Mutations in a minibinder against a Cupriavidus transcriptional regulator

The target is a transcriptional regulator from Cupriavidus, or possibly one domain of it, with this sequence: MEDQTPAEEPGAEDMDPAVAGILQVLWTASQETDGKRWSLARISKRAGVQMSVLRRVLTQLEQLELAETTMDEEGRGTAHLTEEGEALCAELFDGQASQLTRH

Its site is mostly helical, and the binder is an 80-residue miniprotein that meets it with two helices. The starting sequence is: MREREREGERREREREREQMGETAFAIVFLMFYVLYRDVREFMRGGGTEEDARELKEKIRRFSKFLERIIERFLRLLRAQ

The two are predicted to dock like this:
Amino acid sequence: MEDQTPAEEPGAEDMDPAVAGILQVLWTASQETDGKRWSLARISKRAGVQMSVLRRVLTQLEQLELAETTMDEEGRGTAHLTEEGEALCAELFDGQASQLTRH
Amino acid sequence: MREREREGERREREREREQMGETAFAIVFLMFYVLYRDVREFMRGGGTEEDARELKEKIRRFSKFLERIIERFLRLLRAQ
């Protein structure tokens, strides 16, 4: 019975897909929520990445000033794109969203 | 003994720099991937003068983002 997974999966060490997925989820959150910030748990589930990977990428995005991690009133971590992060994600994903909404 | 501690601290800093570089490269790679896809779609036909204008503007905006990402990355490398 191999129910226990190791602390990390082989794909978890490959950061390229995780970065794209996390940015996409943050972009989605910025467009769907009116000032509400997604918790790290929600982002992790939606992006399909482990929390350790998410925290590492968010730290790096924060150092590049593309994302911010904040705390809600209950002390739970949340994250959102900065103004520059939103502009970047719009360039990265807007063409894809435009094509999908063009009927 | 102290040499081992200093060597360990240097390797830890190098690791942090490498991880930052990996994320920055991933973002830049995504930018180029999106541009490649848009250029290919434009060249496949159906591209209008307006599509060409939008593509040129996107390239200009990506160039500005690239400059800022590199500047911030270099700033972080210089900071202690």
């Amino acid at each position: 019975m191999e129910d226990q997974t190791p602390a990390e999966e082989p794909g978890a060490e490959d950061m390229d897909p995780a970065v794209a997925g996390i940015l996409q989820v943050l972009w989605t959150a910025s467009q769907e929520t009116d000032g509400k910030r997604w918790s790290l748990a929600r982002i992790s589930k939606r992006a399909g990445v482990q929390m350790s990977v998410l925290r590492r990428v968010l730290t790096q995005l924060e150092q590049l000033e593309l994302a911010e991690t904040t705390m809600d009133e209950e002390g739970r971590g949340t994250a959102h794109l900065t103004e520059e992060g939103e502009a970047l994600c719009a360039e990265l994903f807007d063409g894809q969203a435009s094509q999908l909404t063009r009927h | 003994m102290r040499e081992r501690e200093r060597e360990g601290e240097r390797r830890e800093r190098e690791r942090e720099r490498e991880q930052m570089g990996e994320t920055a490269f991933a973002i830049v790679f995504l930018m180029f991937y999106v541009l490649y896809r848009d250029v290919r779609e434009f060249m496949r036909g159906g591209g209008t003068e307006e599509d060409a204008r939008e593509l040129k503007e996107k390239i200009r905006r990506f160039s500005k983002f690239l400059e800022r990402i590199i500047e911030r990355f270099l700033r972080l490398l210089r900071a202690q």

At the outset, binder helix 1 lies against target V19, A20, Q60, L64, L88 and L92, while helix 2 also covers L88 and directs basic side chains toward target E65, E84 and E91. No binder here has been made or tested; all structures and binding effects are predicted. Each design is compared with its parent, the best design up to that point.

Predicted binding remains comparable after K58E/F65L. Binder K58 gives up a hydrogen bond to the backbone of target E91, and its replacement puts a like charge near that residue. L65 keeps the phenylalanine's contacts with target A87 and L88 and adds E91, while binder D51 gains a salt bridge to target R102. Gains and losses may cancel, and the parent is retained.

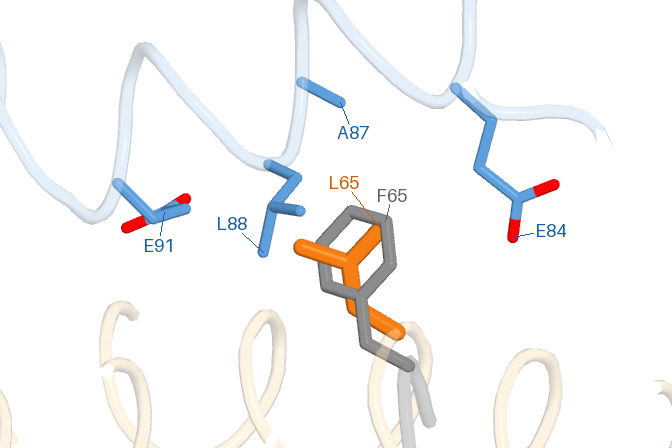
F65L is shown with target E84, A87, L88 and E91, the old side chain in gray, the new one in orange and target residues in blue. The close-ups each come from a single predicted structure, whose polar contacts are dashed; only those that persist from model to model count as bonds in the text.

Given E22M/I27M/R61T, the binder is expected to bind worse. In the parent, binder E22 grazes target M15, I27 sits at the edge of a leucine-rich target patch, and R61 forms a salt bridge with target E91. Threonine cannot keep that bridge, but the mutant cannot be placed reliably on the target, so the cause is unresolved. The mutations are dropped.

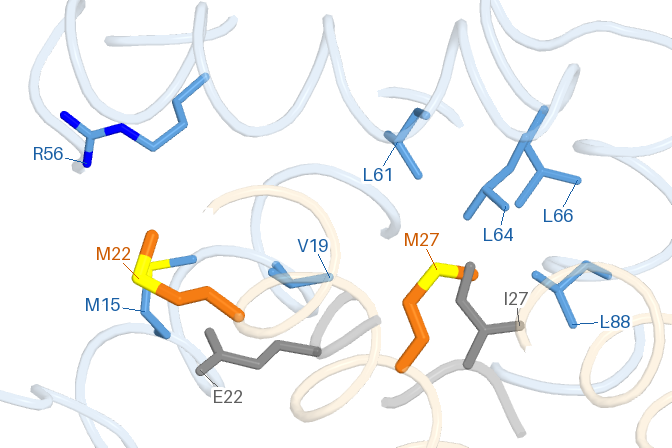
I27M and E22M are shown with target M15, V19, R56, L61, L64, L66 and L88.

Computed affinity after R60G stands about level with that of the parent, which is kept. Neither arginine nor glycine at this helix 2 position makes lasting contact with the target.

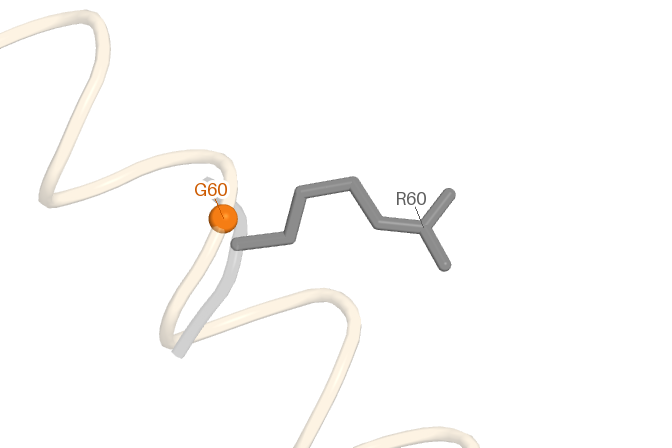
R60G is shown with no target residue near enough to draw.

E16Q is predicted to be favorable for binding and is carried forward. Neither residue at this helix 1 position holds a steady target contact, and binder M20 loses its contact with target L64, so the contacts do not explain the gain.

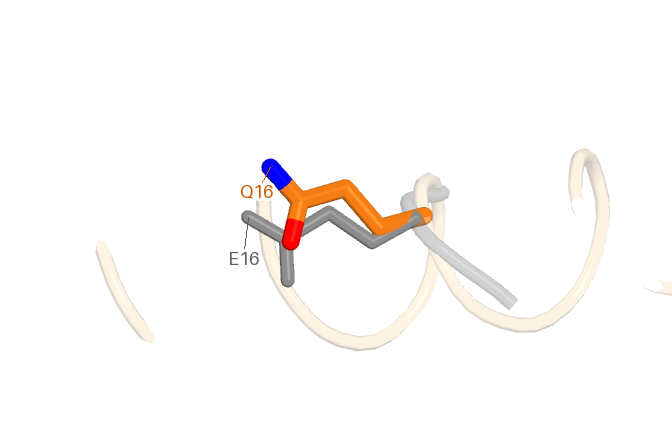
E16Q is shown with the old binder overlaid on the new pose and no target residue in drawing range.

Per the model, R72V probably boosts affinity, and it enters the parent. On helix 2, R72 hydrogen-bonds to the backbone of target L64 and forms salt bridges with E65 and E84; valine simply rests against target Q63 and L64. Binder M20, F62 and F65 gain contacts with target L64, L88 and L66, respectively, while binder L76 leaves target Q63. The added hydrophobic packing may outweigh the lost polar bonds in this background.

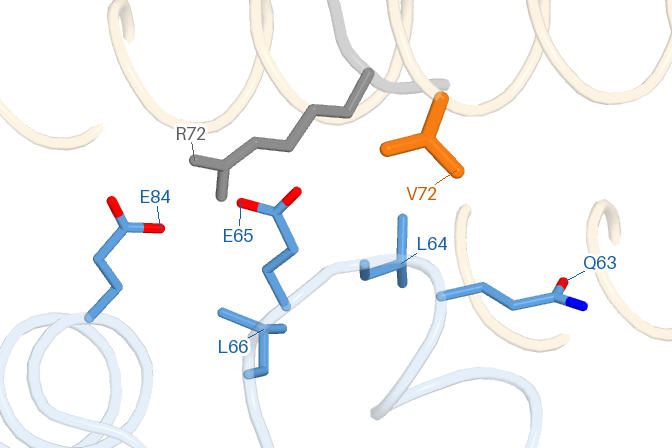
R72V is shown with target Q63, L64, E65, L66 and E84.

Modelled binding deteriorates after I69E, which is discarded. Binder I69 only brushes target L64, and glutamate brings a charge beside target L64 and L66, a nonpolar surface that probably accommodates it poorly. The binder shifts, losing the contact of its M20 with target Q60 and the salt bridge from its K58 to target E91.

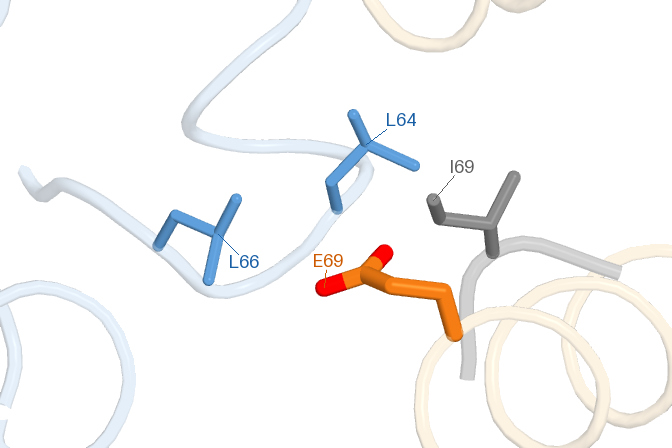
I69E is shown with target L64 and L66.

With M20L, the binder is expected to bind better, and this design becomes the parent. Methionine lies against target Q60, Q63 and L64; leucine keeps Q60 and L64 and adds a backbone hydrogen bond to Q60. The shorter, branched hydrophobic side chain may seat helix 1 more snugly.

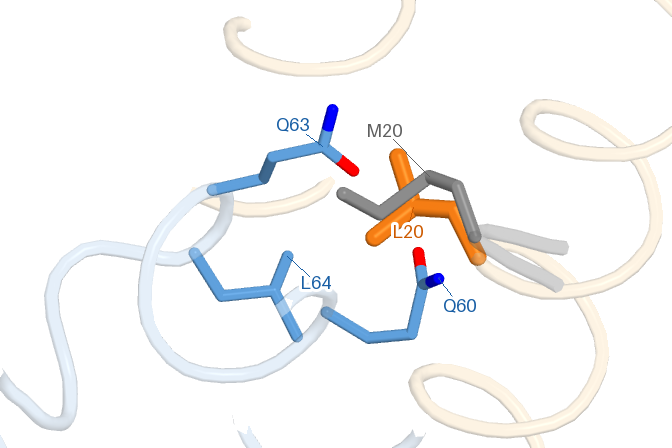
M20L is shown with target Q60, Q63 and L64.

Predicted affinity after F65M is roughly level with the parent's, so the mutation is not kept. Methionine covers target L66 and L88 as phenylalanine does, although binder F62 loses contact with L88. This patch seems not to require an aromatic ring.

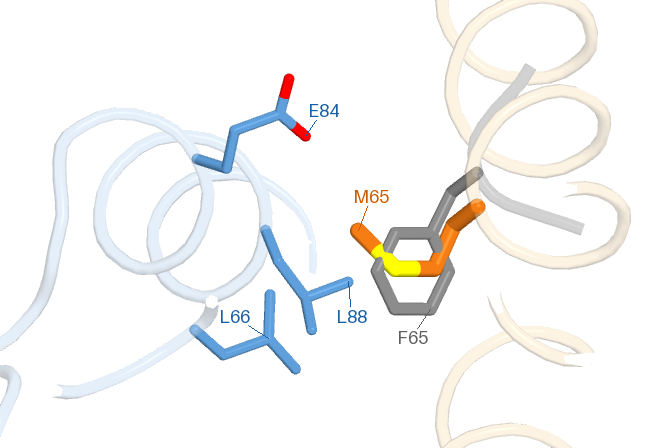
F65M is shown with target L66, E84 and L88.

E22D is computed to be neutral for binding, and the parent stays. The mutation shortens an acidic helix 1 side chain, and neither form engages the target consistently in this comparison.

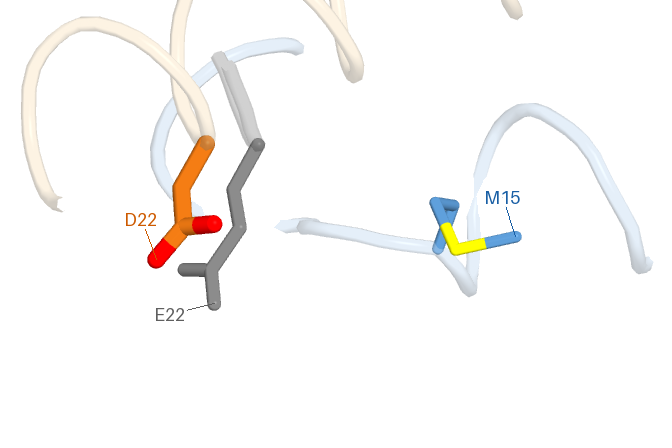
E22D is shown with target M15.

According to the model, F65M/V72R probably raises affinity, and both mutations are adopted. Binder position 65 moves from target L66 and L88 to A87, L88 and E91. Where V72 only skims target Q63 and L64, arginine restores the hydrogen bond to the L64 backbone and the salt bridges to E65 and E84. Binder L76 also regains target Q63. Since F65M alone is neutral and removing R72 helps an earlier parent, the value of these residues appears to depend on the surrounding sequence.

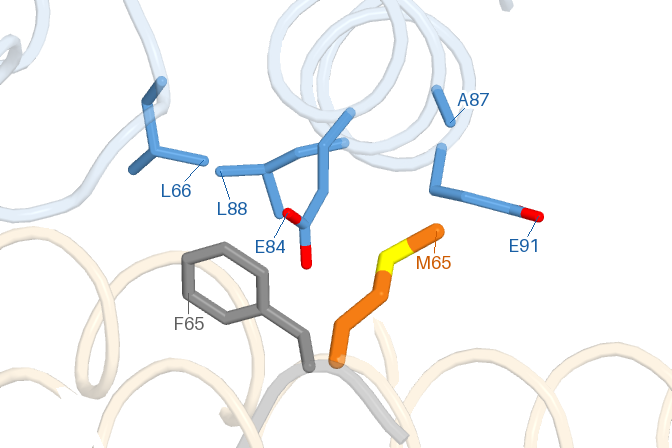
F65M is shown with target L66, E84, A87, L88 and E91.

Predicted binding improves after R4T/Q19E/T23V, giving a new parent. Binder Q19 makes only glancing contact, whereas E19 lies against target M15, R56 and Q60 and forms a salt bridge with R56. V23 keeps the threonine's contacts with target V19 and Q60, position 4 stays off the interface, and binder Q16 gains a hydrogen bond to target Q60. The new charge pair is a plausible contributor, but no design isolates it.

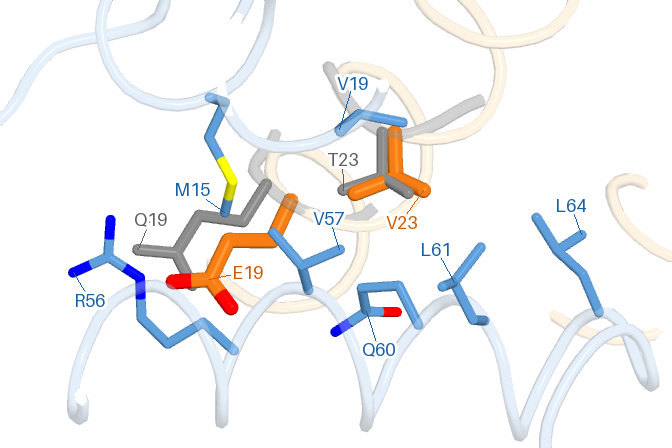
T23V and Q19E are shown with target M15, V19, R56, V57, Q60, L61 and L64.

Given L77A, the binder is expected to bind much as before, and leucine is retained. This position near the end of helix 2 has no persistent target contact with either side chain.

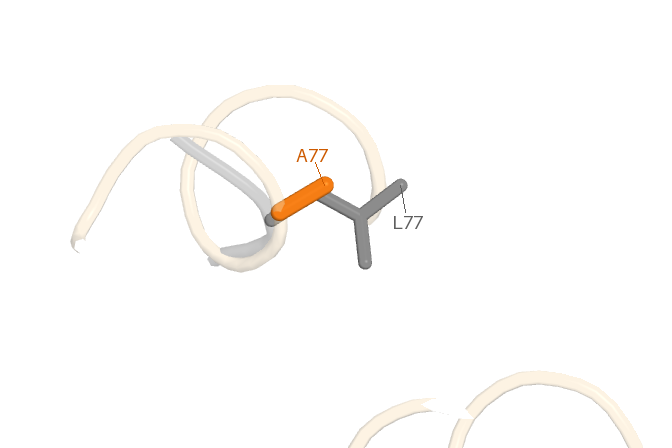
L77A is shown with no target residue close enough to draw.

Computed affinity after E22A/F62L/R72K stands above that of the parent, and all three are carried forward. Binder E22 rests on target A12 and M15, while alanine only brushes A12 and D16, removing a negative charge near that aspartate. L62 preserves the contact with target E91. K72 keeps the salt bridge to target E65 and recovers the bonds to E84 and the L64 backbone, which arginine lacks in this parent. The individual contributions cannot be separated.

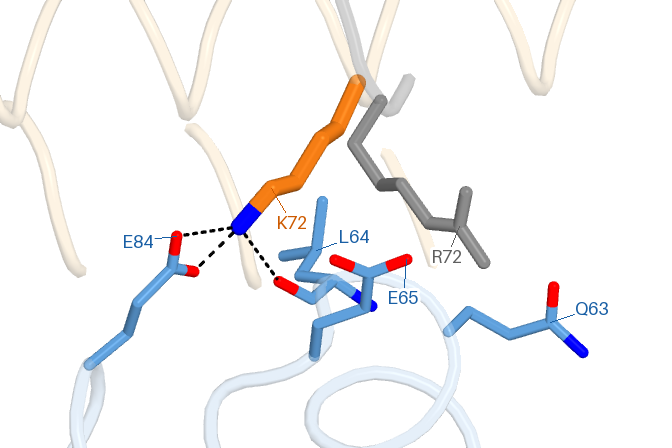
R72K is shown with target Q63, L64, E65 and E84.

A22L/R37A is neutral for predicted binding and is not adopted. Binder L22 makes fuller contact with target A12 than alanine does, while A37 loses the arginine's faint contacts with target L92 and Q96. These peripheral changes may be minor or may offset each other.

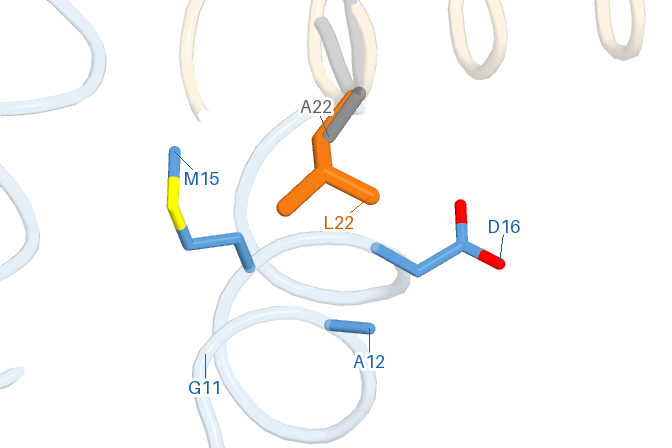
A22L is shown with target G11, A12, M15 and D16.

Per the model, R61Y/L62K/K72Y probably lowers affinity by a large margin, and the parent is kept. Binder Y61 still touches target E91 but loses the salt bridge, which K62 now supplies. Y72 hydrogen-bonds to target E65 but forfeits the bridges to E65 and E84 and the bond to the L64 backbone. Binder K58 and M31 also lose target E91 and L88, respectively. Lost charge pairing and a lysine in a formerly hydrophobic position may both contribute.

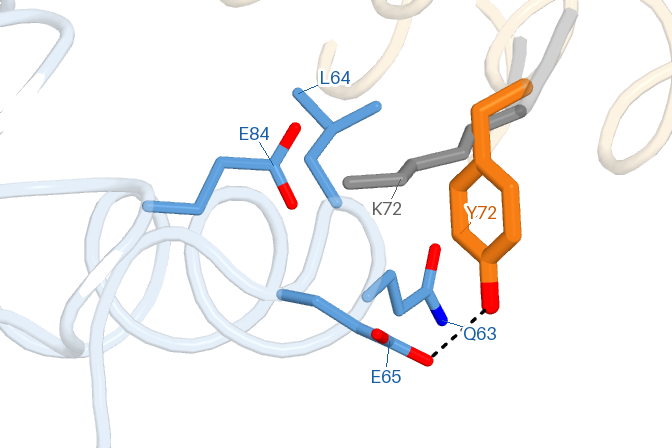
K72Y is shown with target Q63, L64, E65 and E84.

Modelled binding deteriorates after L20T, so leucine stays. Threonine still meets target Q60 and L64 and adds a hydrogen bond to Q63. That bond apparently fails to compensate for the smaller nonpolar surface offered to target L64.

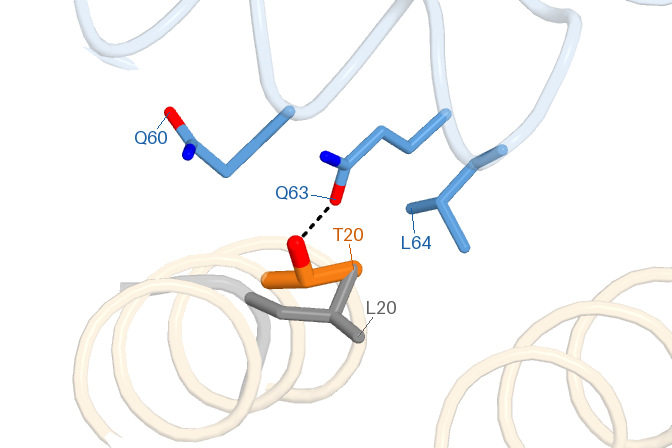
L20T is shown with target Q60, Q63 and L64.

The best design overall carries R4T/E16Q/Q19E/M20L/E22A/T23V/F62L/F65M/R72K. It is predicted to bind far better than the starting design, with a confidently modelled interface. Its sequence is: MRETEREGERRERERQREELGAVAFAIVFLMFYVLYRDVREFMRGGGTEEDARELKEKIRRLSKMLERIIEKFLRLLRAQ

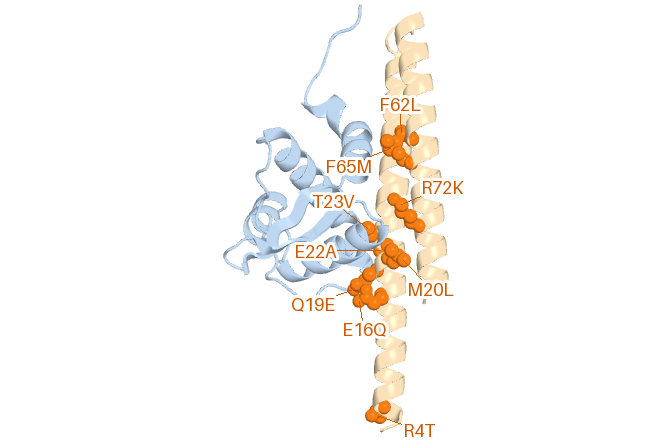
The final complex is shown with the target in pale blue, the binder in pale orange and side chains that differ from the start as orange spheres.

Against this target, the predictions favor a hydrophobic center bordered by complementary charges. On binder helix 1, nonpolar L20, V23, A26, L30, M31 and V34 cover target V19, A20, L61, L64, L88 and L92, while binder Q16 hydrogen-bonds to target Q60 and acidic E19 pairs with target R56. On helix 2, nonpolar L62 and M65 together cover target A87, L88 and E91, and binder L76 meets target Q63. Basic binder residues line the target's glutamates, with K58 and R61 at E91, R68 at E84, and K72 at E65 and E84, although valine at 72 is favored in one background.

The predictions tolerate the substitutions tried at binder positions 37, 60 and 77. They disfavor glutamate at 69 beside the target's leucines, small polar threonine at 20, and the combinations E22M/I27M/R61T and especially R61Y/L62K/K72Y, both of which remove the arginine paired with target E91.